Researcher: The target is single-stranded DNA-binding protein from Desertihabitans: MVHPDAVAPGRGRREDRAVDAFVTMNGWVGTDVQAYDGPSAFATFRLGATPRFRRNGDWVDGPTNWISVRCYRSLAENVAGSVRKGEPVVVTGRLRTSSWTDQSGETRDRLVLEASVVGHDLSLGTTTFRRTEKSVPEEVSEDEREAMISSMEQRQAAEVTAVAG
The starting nanobody, numbered sequentially, is: QVKLQESGGGLVQPGESLTLSCAVSVRVLDIVIVGWYRQAPGKQREMVASILGDRYLNYLDSVKGRFTVSRDNTKNTVKLQMNSLKPEDTAIYYCNAVLDPDFEIGSYWGQGTQVTVSS

The two are predicted to dock like this:
């Protein structure tokens, strides 16, 4: 039984209807968090999950599942400041295929996890929470921010919209 | 080695349109952020528009509704459609790409292309 929407995007009508694969993975942070600290924040780390199986009455480890985790915006900043190599985490997000053409002209693919939520796995330890301090309303979604700004435009329309030094 | 090459700048009248294009050379590219910045003489470089991953779009407030950024991964190009241009949009426009090949984040810039909107 193959769902008709399983065909990869890239043709006509199917390009307009993306279906995200949402997953939750528990694991360990396998690398230091690397962060890009520009106007549009980005951070990444490797998540490792080592399954355990029951075999002949004993628990044994299977091969580790590795995936790259990508974080954007405020999540990237918070992860870079909160999560370190070796720590247990739970990540929820969207599976994405990152694709490129290499120098030989071949298409290459890599599966990555675009995180929506990253949290410490508290079954394995404790943490101290600190709420992100708000200074400028940058952390709402772009759609929500634009809606809020549009509703307030009336009082500051001309002078606030000018990008003047 | 990653190289970015902008094109499409020029001199236009207020209210006219331009399309900037940025070709990103193909080697091993895993672009996580791509966008356009601009710098007017004597001013700081500022982000104009960016695409984060394949879904989040950000725009400078003063260009919202007038500028549109888009990306074609099969051609490794990034475009900035600039409509309703104003003299305040006069600047050198730079393409920027942030890549994450095997967790070595790198940021790459083009040489810039001049956009001049006459008074």
């Amino acid at each position: 039984m193959v769902h008709p929407d399983a065909v990869a995007p890239g043709r006509g009508r199917r390009e307009d209807r993306a279906v995200d694969a949402f997953v939750t993975m528990n694991g360990w942070v396998g690398t230091d968090v690397q962060a890009y600290d520009g106007p549009s924040a980005f951070a990444t780390f490797r998540l490792g999950a080592t399954p355990r199986f029951r075999r002949n009455g004993d628990w044994v480890d299977g091969p580790t599942n590795w995936i790259s985790v990508r974080c954007y915006r405020s999540l990237a900043e918070n992860v870079a400041g909160s999560v370190r190599k070796g720590e247990p985490v739970v990540v929820t997000g969207r599976l994405r295929t990152s694709s490129w053409t290499d120098q030989s002209g071949e298409t290459r693919d890599r599966l990555v996890l675009e995180a929506s939520v990253v949290g410490h796995d508290l079954s394995l330890g404790t943490t101290t929470f600190r709420r992100t301090e708000k200074s400028v309303p940058e952390e709402v979604s772009e759609d929500e921010r634009e809606a809020m700004i549009s509703s307030m435009e009336q009082r500051q329309a001309a002078e606030v919209t000018a990008v003047a030094g | 080695q990653v190289k970015l090459q902008e094109s499409g700048g020029g001199l236009v009248q207020p209210g006219e349109s331009l399309t900037l294009s940025c070709a990103v050379s193909v080697r091993v590219l895993d672009i996580v952020i791509v966008g356009w910045y601009r710098q007017a003489p004597g001013k700081q470089r500022e982000m104009v528009a960016s695409i984060l991953g394949d879904r989040y779009l950000n725009y400078l407030d003063s260009v919202k509704g007038r500028f549109t950024v888009s990306r074609d991964n099969t051609k490794n190009t990034v475009k900035l459609q600039m409509n309703s241009l104003k003299p305040e949009d006069t600047a050198i426009y730079y393409c920027n790409a942030v890549l994450d090949p095997d967790f070595e984040i790198g940021s790459y810039w083009g040489q810039g292309t001049q956009v001049t909107v006459s008074s």

Modeller: All structures and outcomes here come from computational prediction, not from measurement.

Researcher: What does p.Leu52Arg do in the nanobody's CDR2?

Modeller: It is expected to hurt badly. Leu52 rests against the target's Ser40, Tyr72 and Arg73, whereas the mutant has no reliable pose. A positive charge beside Arg73 may be repelled. The starting design remains the running best.

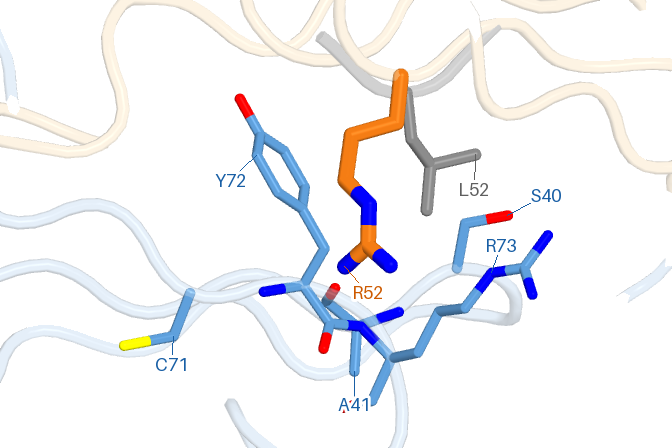
p.Leu52Arg is overlaid on the earlier pose near Ser40, Tyr72 and Arg73, with the old side chain gray, the new one orange and target residues blue. Only one of the repeated predictions is pictured each time, with dashes for its possible hydrogen bonds; the text counts only contacts that most of the models share.

Researcher: And p.Asp100Glu/p.Pro101Ala, in CDR3?

Modeller: This mutant outperforms in silico and becomes the running best. Asp100 packs against the target's Phe42 and forms a salt bridge with Arg70. The longer Glu100 keeps both, adding packing on Thr44, a backbone hydrogen bond to Arg70 and a salt bridge to Arg110. Binder residue 101 only grazes Arg110 either way. Extra reach among the arginines is a plausible explanation, but neither replacement is tested alone.

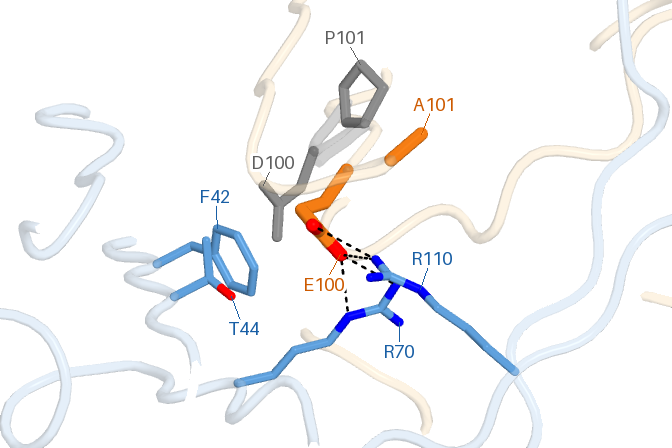
p.Asp100Glu/p.Pro101Ala is shown with target Phe42, Thr44, Arg70 and Arg110.

Researcher: What about p.Phe103Trp/p.Ile105Leu, further along that loop?

Modeller: The pair is computed to be unfavorable. Trp103 keeps phenylalanine's contacts with the target's Arg46 and Ser68, trades Phe45 for Ile67, and makes a backbone hydrogen bond to Gln34. Leu105 gains target Thr44 but gives up isoleucine's contacts with Ala35 and Tyr36. The pose shifts, and the binder's Glu100 leaves Phe42. Either change in shape could be responsible.

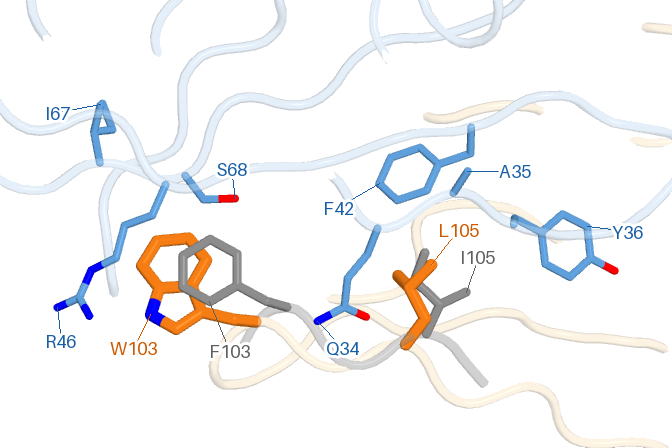
p.Phe103Trp/p.Ile105Leu is shown with target Gln34, Tyr36, Phe42, Arg46 and Ser68.

Researcher: How does p.Val32Lys fare in CDR1?

Modeller: It is expected to reduce affinity sharply. Val32 sits against the target's Phe42, Arg70 and Tyr72, and with lysine no dependable pose emerges. A long, positive side chain probably suits neither the aromatic rings nor the arginine.

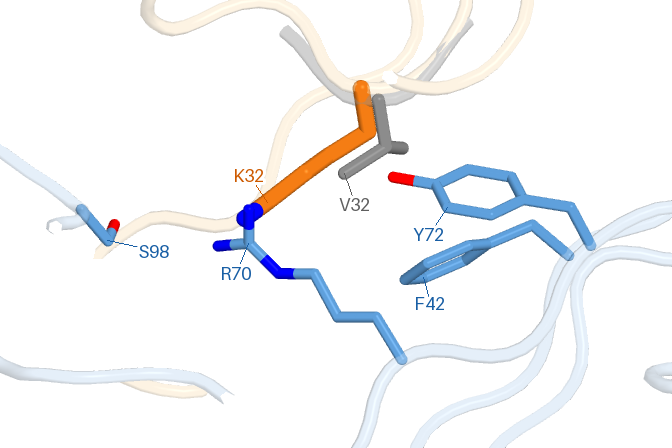
p.Val32Lys is overlaid on the earlier pose beside target Phe42, Arg70 and Tyr72.

Researcher: Next is p.Ile33Thr/p.Ser107Thr, spanning CDR1 and CDR3.

Modeller: That mutant underperforms in silico. Ile33 lies against the target's Tyr36, Ser40 and Phe42, but the smaller, more polar threonine holds no steady contact. Binder residue 107 just brushes Tyr36 before and after. Lost hydrophobic packing at 33 seems the likelier cause, though the pair cannot establish that.

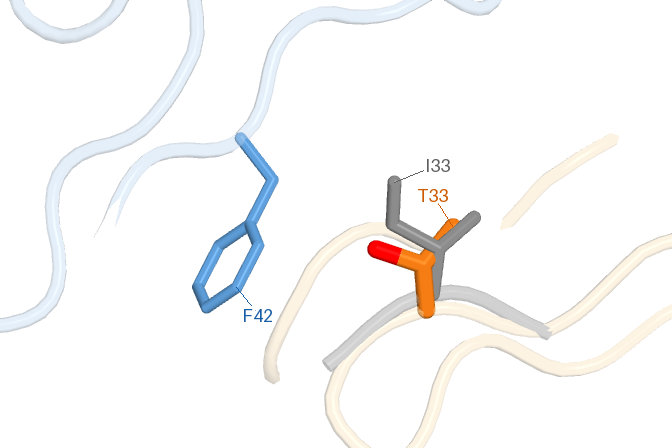
p.Ile33Thr is shown near target Phe42, with the old binder overlaid on the new pose.

Researcher: What happens with p.Ile105Asn in CDR3?

Modeller: It is predicted to be strongly deleterious. Ile105 covers the target's Gln34, Ala35, Tyr36 and Phe42, while asparagine makes no lasting contact. The pose moves, and the binder's framework Met47 loses target Pro39. A polar amide is presumably a poor substitute for a branched hydrocarbon against those rings.

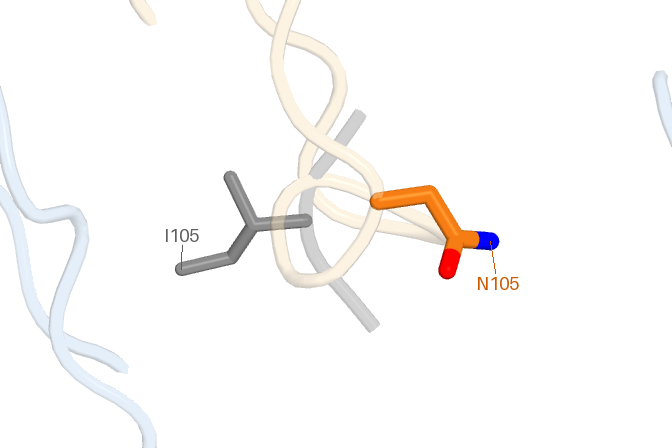
p.Ile105Asn is shown with the old binder overlaid on the new pose and no target residue near enough to draw.

Researcher: And p.Phe103Gly, in the same loop?

Modeller: It is expected to help, and is carried into the running best. The ring's packing on the target's Phe45, Arg46 and Ser68 disappears, but Gly103 hydrogen-bonds to Ser68 through its backbone. The binder's Glu100 gains hydrogen bonds to Thr44 and Ser68, and its Asp102 gains a salt bridge to Arg46. Removing the side chain may give the loop room and flexibility to place its acidic residues.

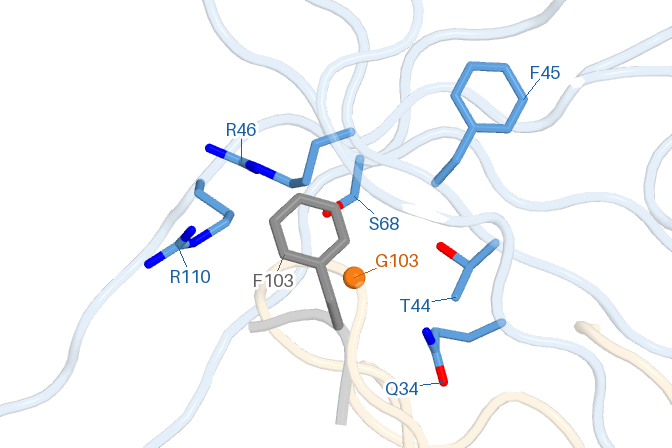
p.Phe103Gly is shown with target Thr44, Phe45, Arg46 and Ser68.

Researcher: Back in CDR2, what does p.Asp54Gln do?

Modeller: It is computed to be highly unfavorable, leaving no trustworthy pose. The running best's contacts don't explain this: Asp54 merely lies near the like-charged target Glu114. It does form a salt bridge with target Arg96 in the starting design, so its charge may still matter.

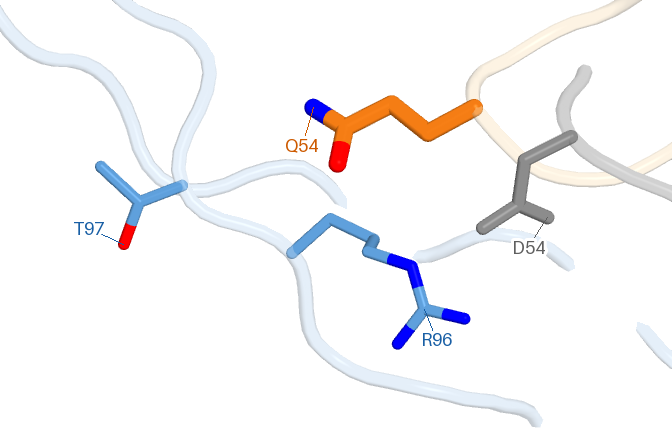
p.Asp54Gln is shown with target Arg96 and Thr97.

Researcher: What about p.Ile33Glu in CDR1?

Modeller: It is expected to hurt. Isoleucine's packing on the target's Tyr36, Ser40 and Phe42 gives way to contact with Pro39 and a hydrogen bond to the Ser40 backbone. As the pose shifts, the binder's Val32 loses Tyr72, and its Asn58 replaces Ser50 in hydrogen-bonding to Ser40. The new contacts apparently cannot make up for the lost aromatic packing.

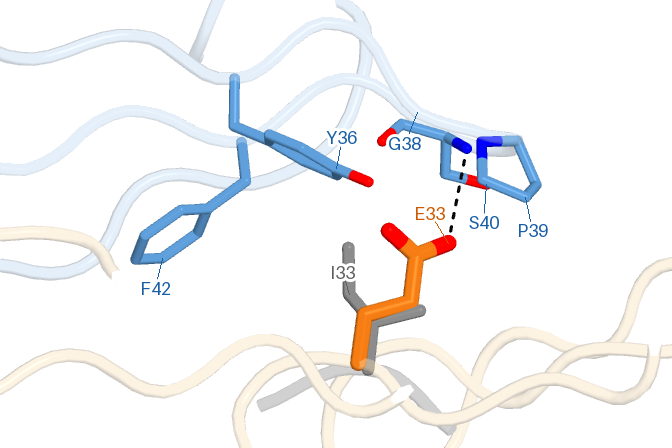
p.Ile33Glu is shown with target Tyr36, Pro39, Ser40 and Phe42.

Researcher: And p.Ile33Thr by itself?

Modeller: It underperforms severely in silico. Ile33's packing on the target's Tyr36, Ser40 and Phe42 is replaced by no credible pose at all. Threonine alone is therefore enough to do damage in this running best. Together with the glutamate result, that suggests a need for hydrophobic bulk here.

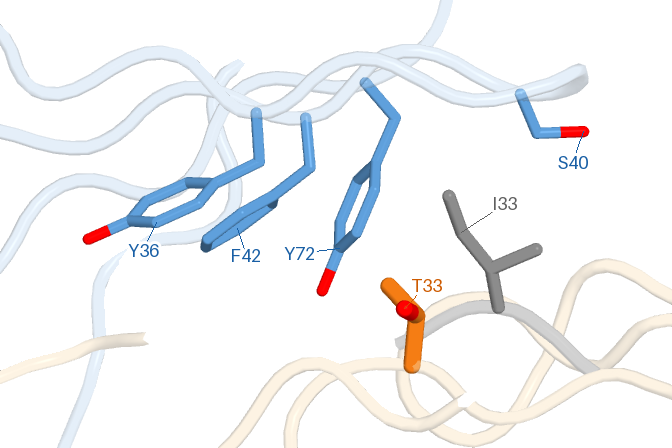
p.Ile33Thr is shown with target Tyr36, Ser40, Phe42 and Tyr72.

Researcher: How does p.Gly106Tyr fare in CDR3?

Modeller: It is expected to enhance affinity, and joins the running best. Gly106 has no stable target contact, whereas tyrosine packs against the target's Trp100, which the binder's Ala101 now touches too. An aromatic ring suits tryptophan's broad face and probably buries more nonpolar surface.

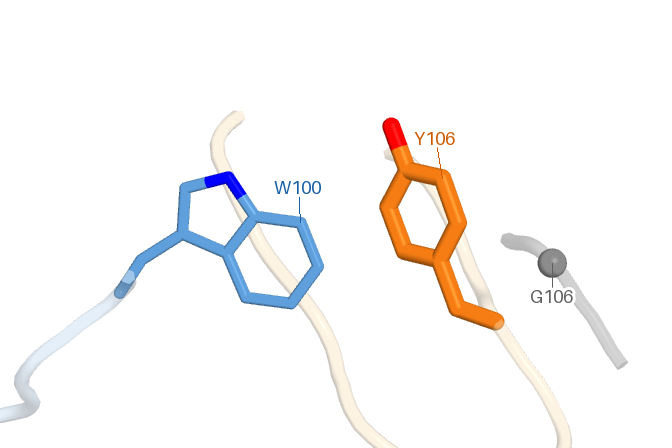
p.Gly106Tyr is shown with target Trp100.

Researcher: What does p.Val98Ile do, earlier in CDR3?

Modeller: It is predicted to be neutral, so the running best keeps valine. Both side chains rest on the target's Tyr36, and the extra carbon finds no new partner. The pose shifts and the binder's Ile33 loses Phe42, with no clear net cost.

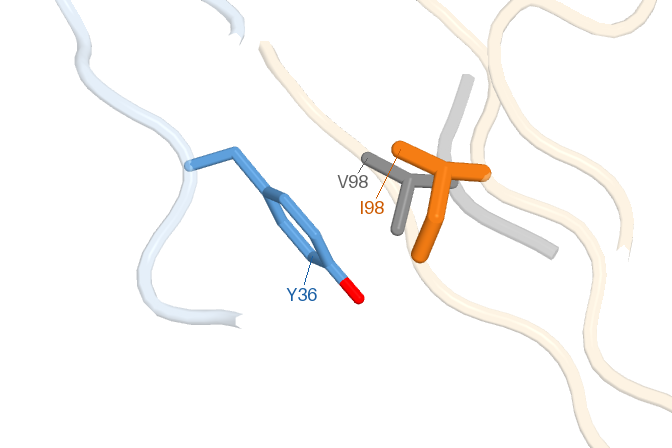
p.Val98Ile is shown with target Tyr36.

Researcher: And p.Val28Leu in CDR1?

Modeller: It performs about the same in silico and is not kept. Neither side chain touches the target consistently, which may explain the tolerance. Again the pose moves, taking the binder's Ile33 off target Phe42.

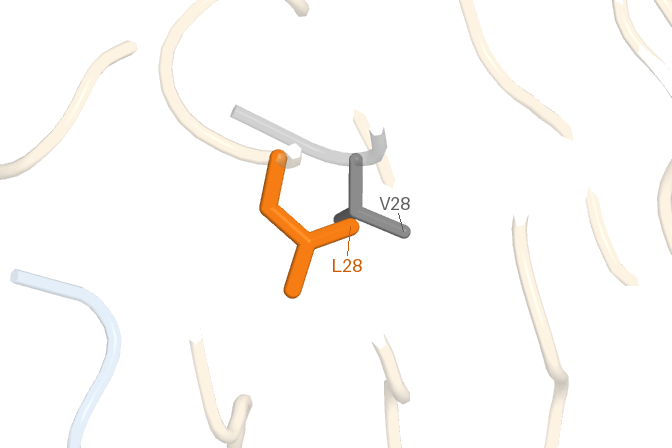
p.Val28Leu is shown with no target residue near enough to draw.

Researcher: What about p.Gly103Arg in CDR3?

Modeller: It is predicted to be very deleterious. Arginine packs against the target's Thr31 and Arg46, but glycine's backbone hydrogen bond to Ser68 goes. The pose shifts, the binder's Asp102 loses its salt bridge to Arg46, and its Glu100 stops packing on Arg70. Bulk and a positive charge beside Arg46 probably both contribute.

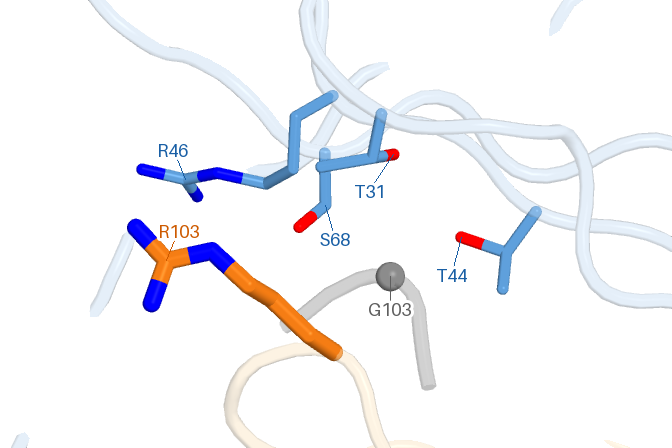
p.Gly103Arg is shown with target Thr31, Thr44, Arg46 and Ser68.

Researcher: And p.Gly103Tyr?

Modeller: It is computed to be unfavorable. Tyrosine packs against the target's Arg46 and Ser68 and hydrogen-bonds to Arg46, yet the backbone bond to Ser68 is lost, as is the binder's Glu100 packing on Arg70. Since glycine beats phenylalanine, arginine and tyrosine here, a large side chain seems to cost the loop more than its own contacts repay.

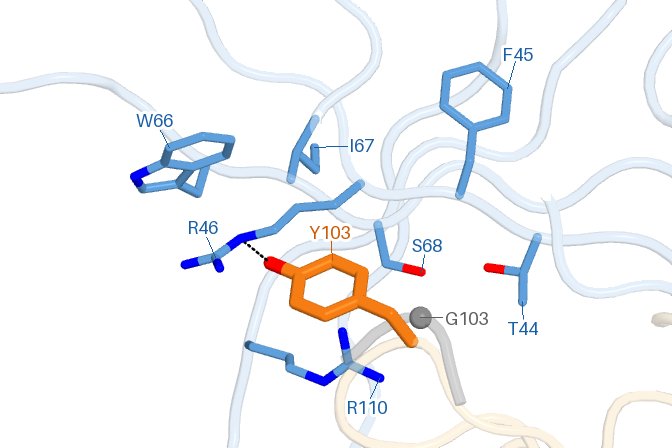
p.Gly103Tyr is shown with target Thr44, Phe45, Arg46 and Ser68.

Researcher: Which design is best overall?

Modeller: The one carrying p.Asp100Glu/p.Pro101Ala/p.Phe103Gly/p.Gly106Tyr, which far outperforms the start in silico and has a confidently predicted interface: QVKLQESGGGLVQPGESLTLSCAVSVRVLDIVIVGWYRQAPGKQREMVASILGDRYLNYLDSVKGRFTVSRDNTKNTVKLQMNSLKPEDTAIYYCNAVLEADGEIYSYWGQGTQVTVSS

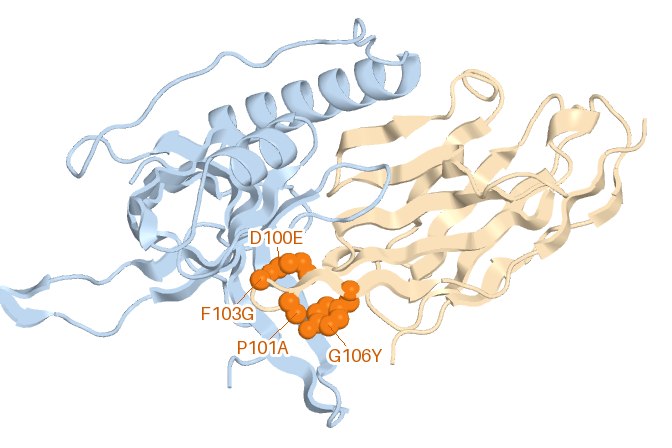
The final complex has the target in pale blue, the binder in pale orange and the side chains that differ from the start as orange spheres.

Researcher: So what does this target want from a binder?

Modeller: The predictions favor hydrophobic side chains against its aromatic surface: the binder's Val32, Ile33, Leu52 and Ile105 around target Tyr36, Phe42 and Tyr72, and Tyr106 against target Trp100. Valine and isoleucine serve about equally at binder position 98.

They also favor acidic residues facing the target's arginines. In the final model, the binder's Glu100 pairs with Arg70, Asp102 with Arg46 and Arg110, and Asp54 with Arg96. Glycine at binder position 103 appears to let CDR3 settle against that surface.

The changes predicted to be worth avoiding in the binder are positive charge at 32, 52 or 103, polar side chains at 33 or 105, glutamine in place of Asp54, and bulk at 103.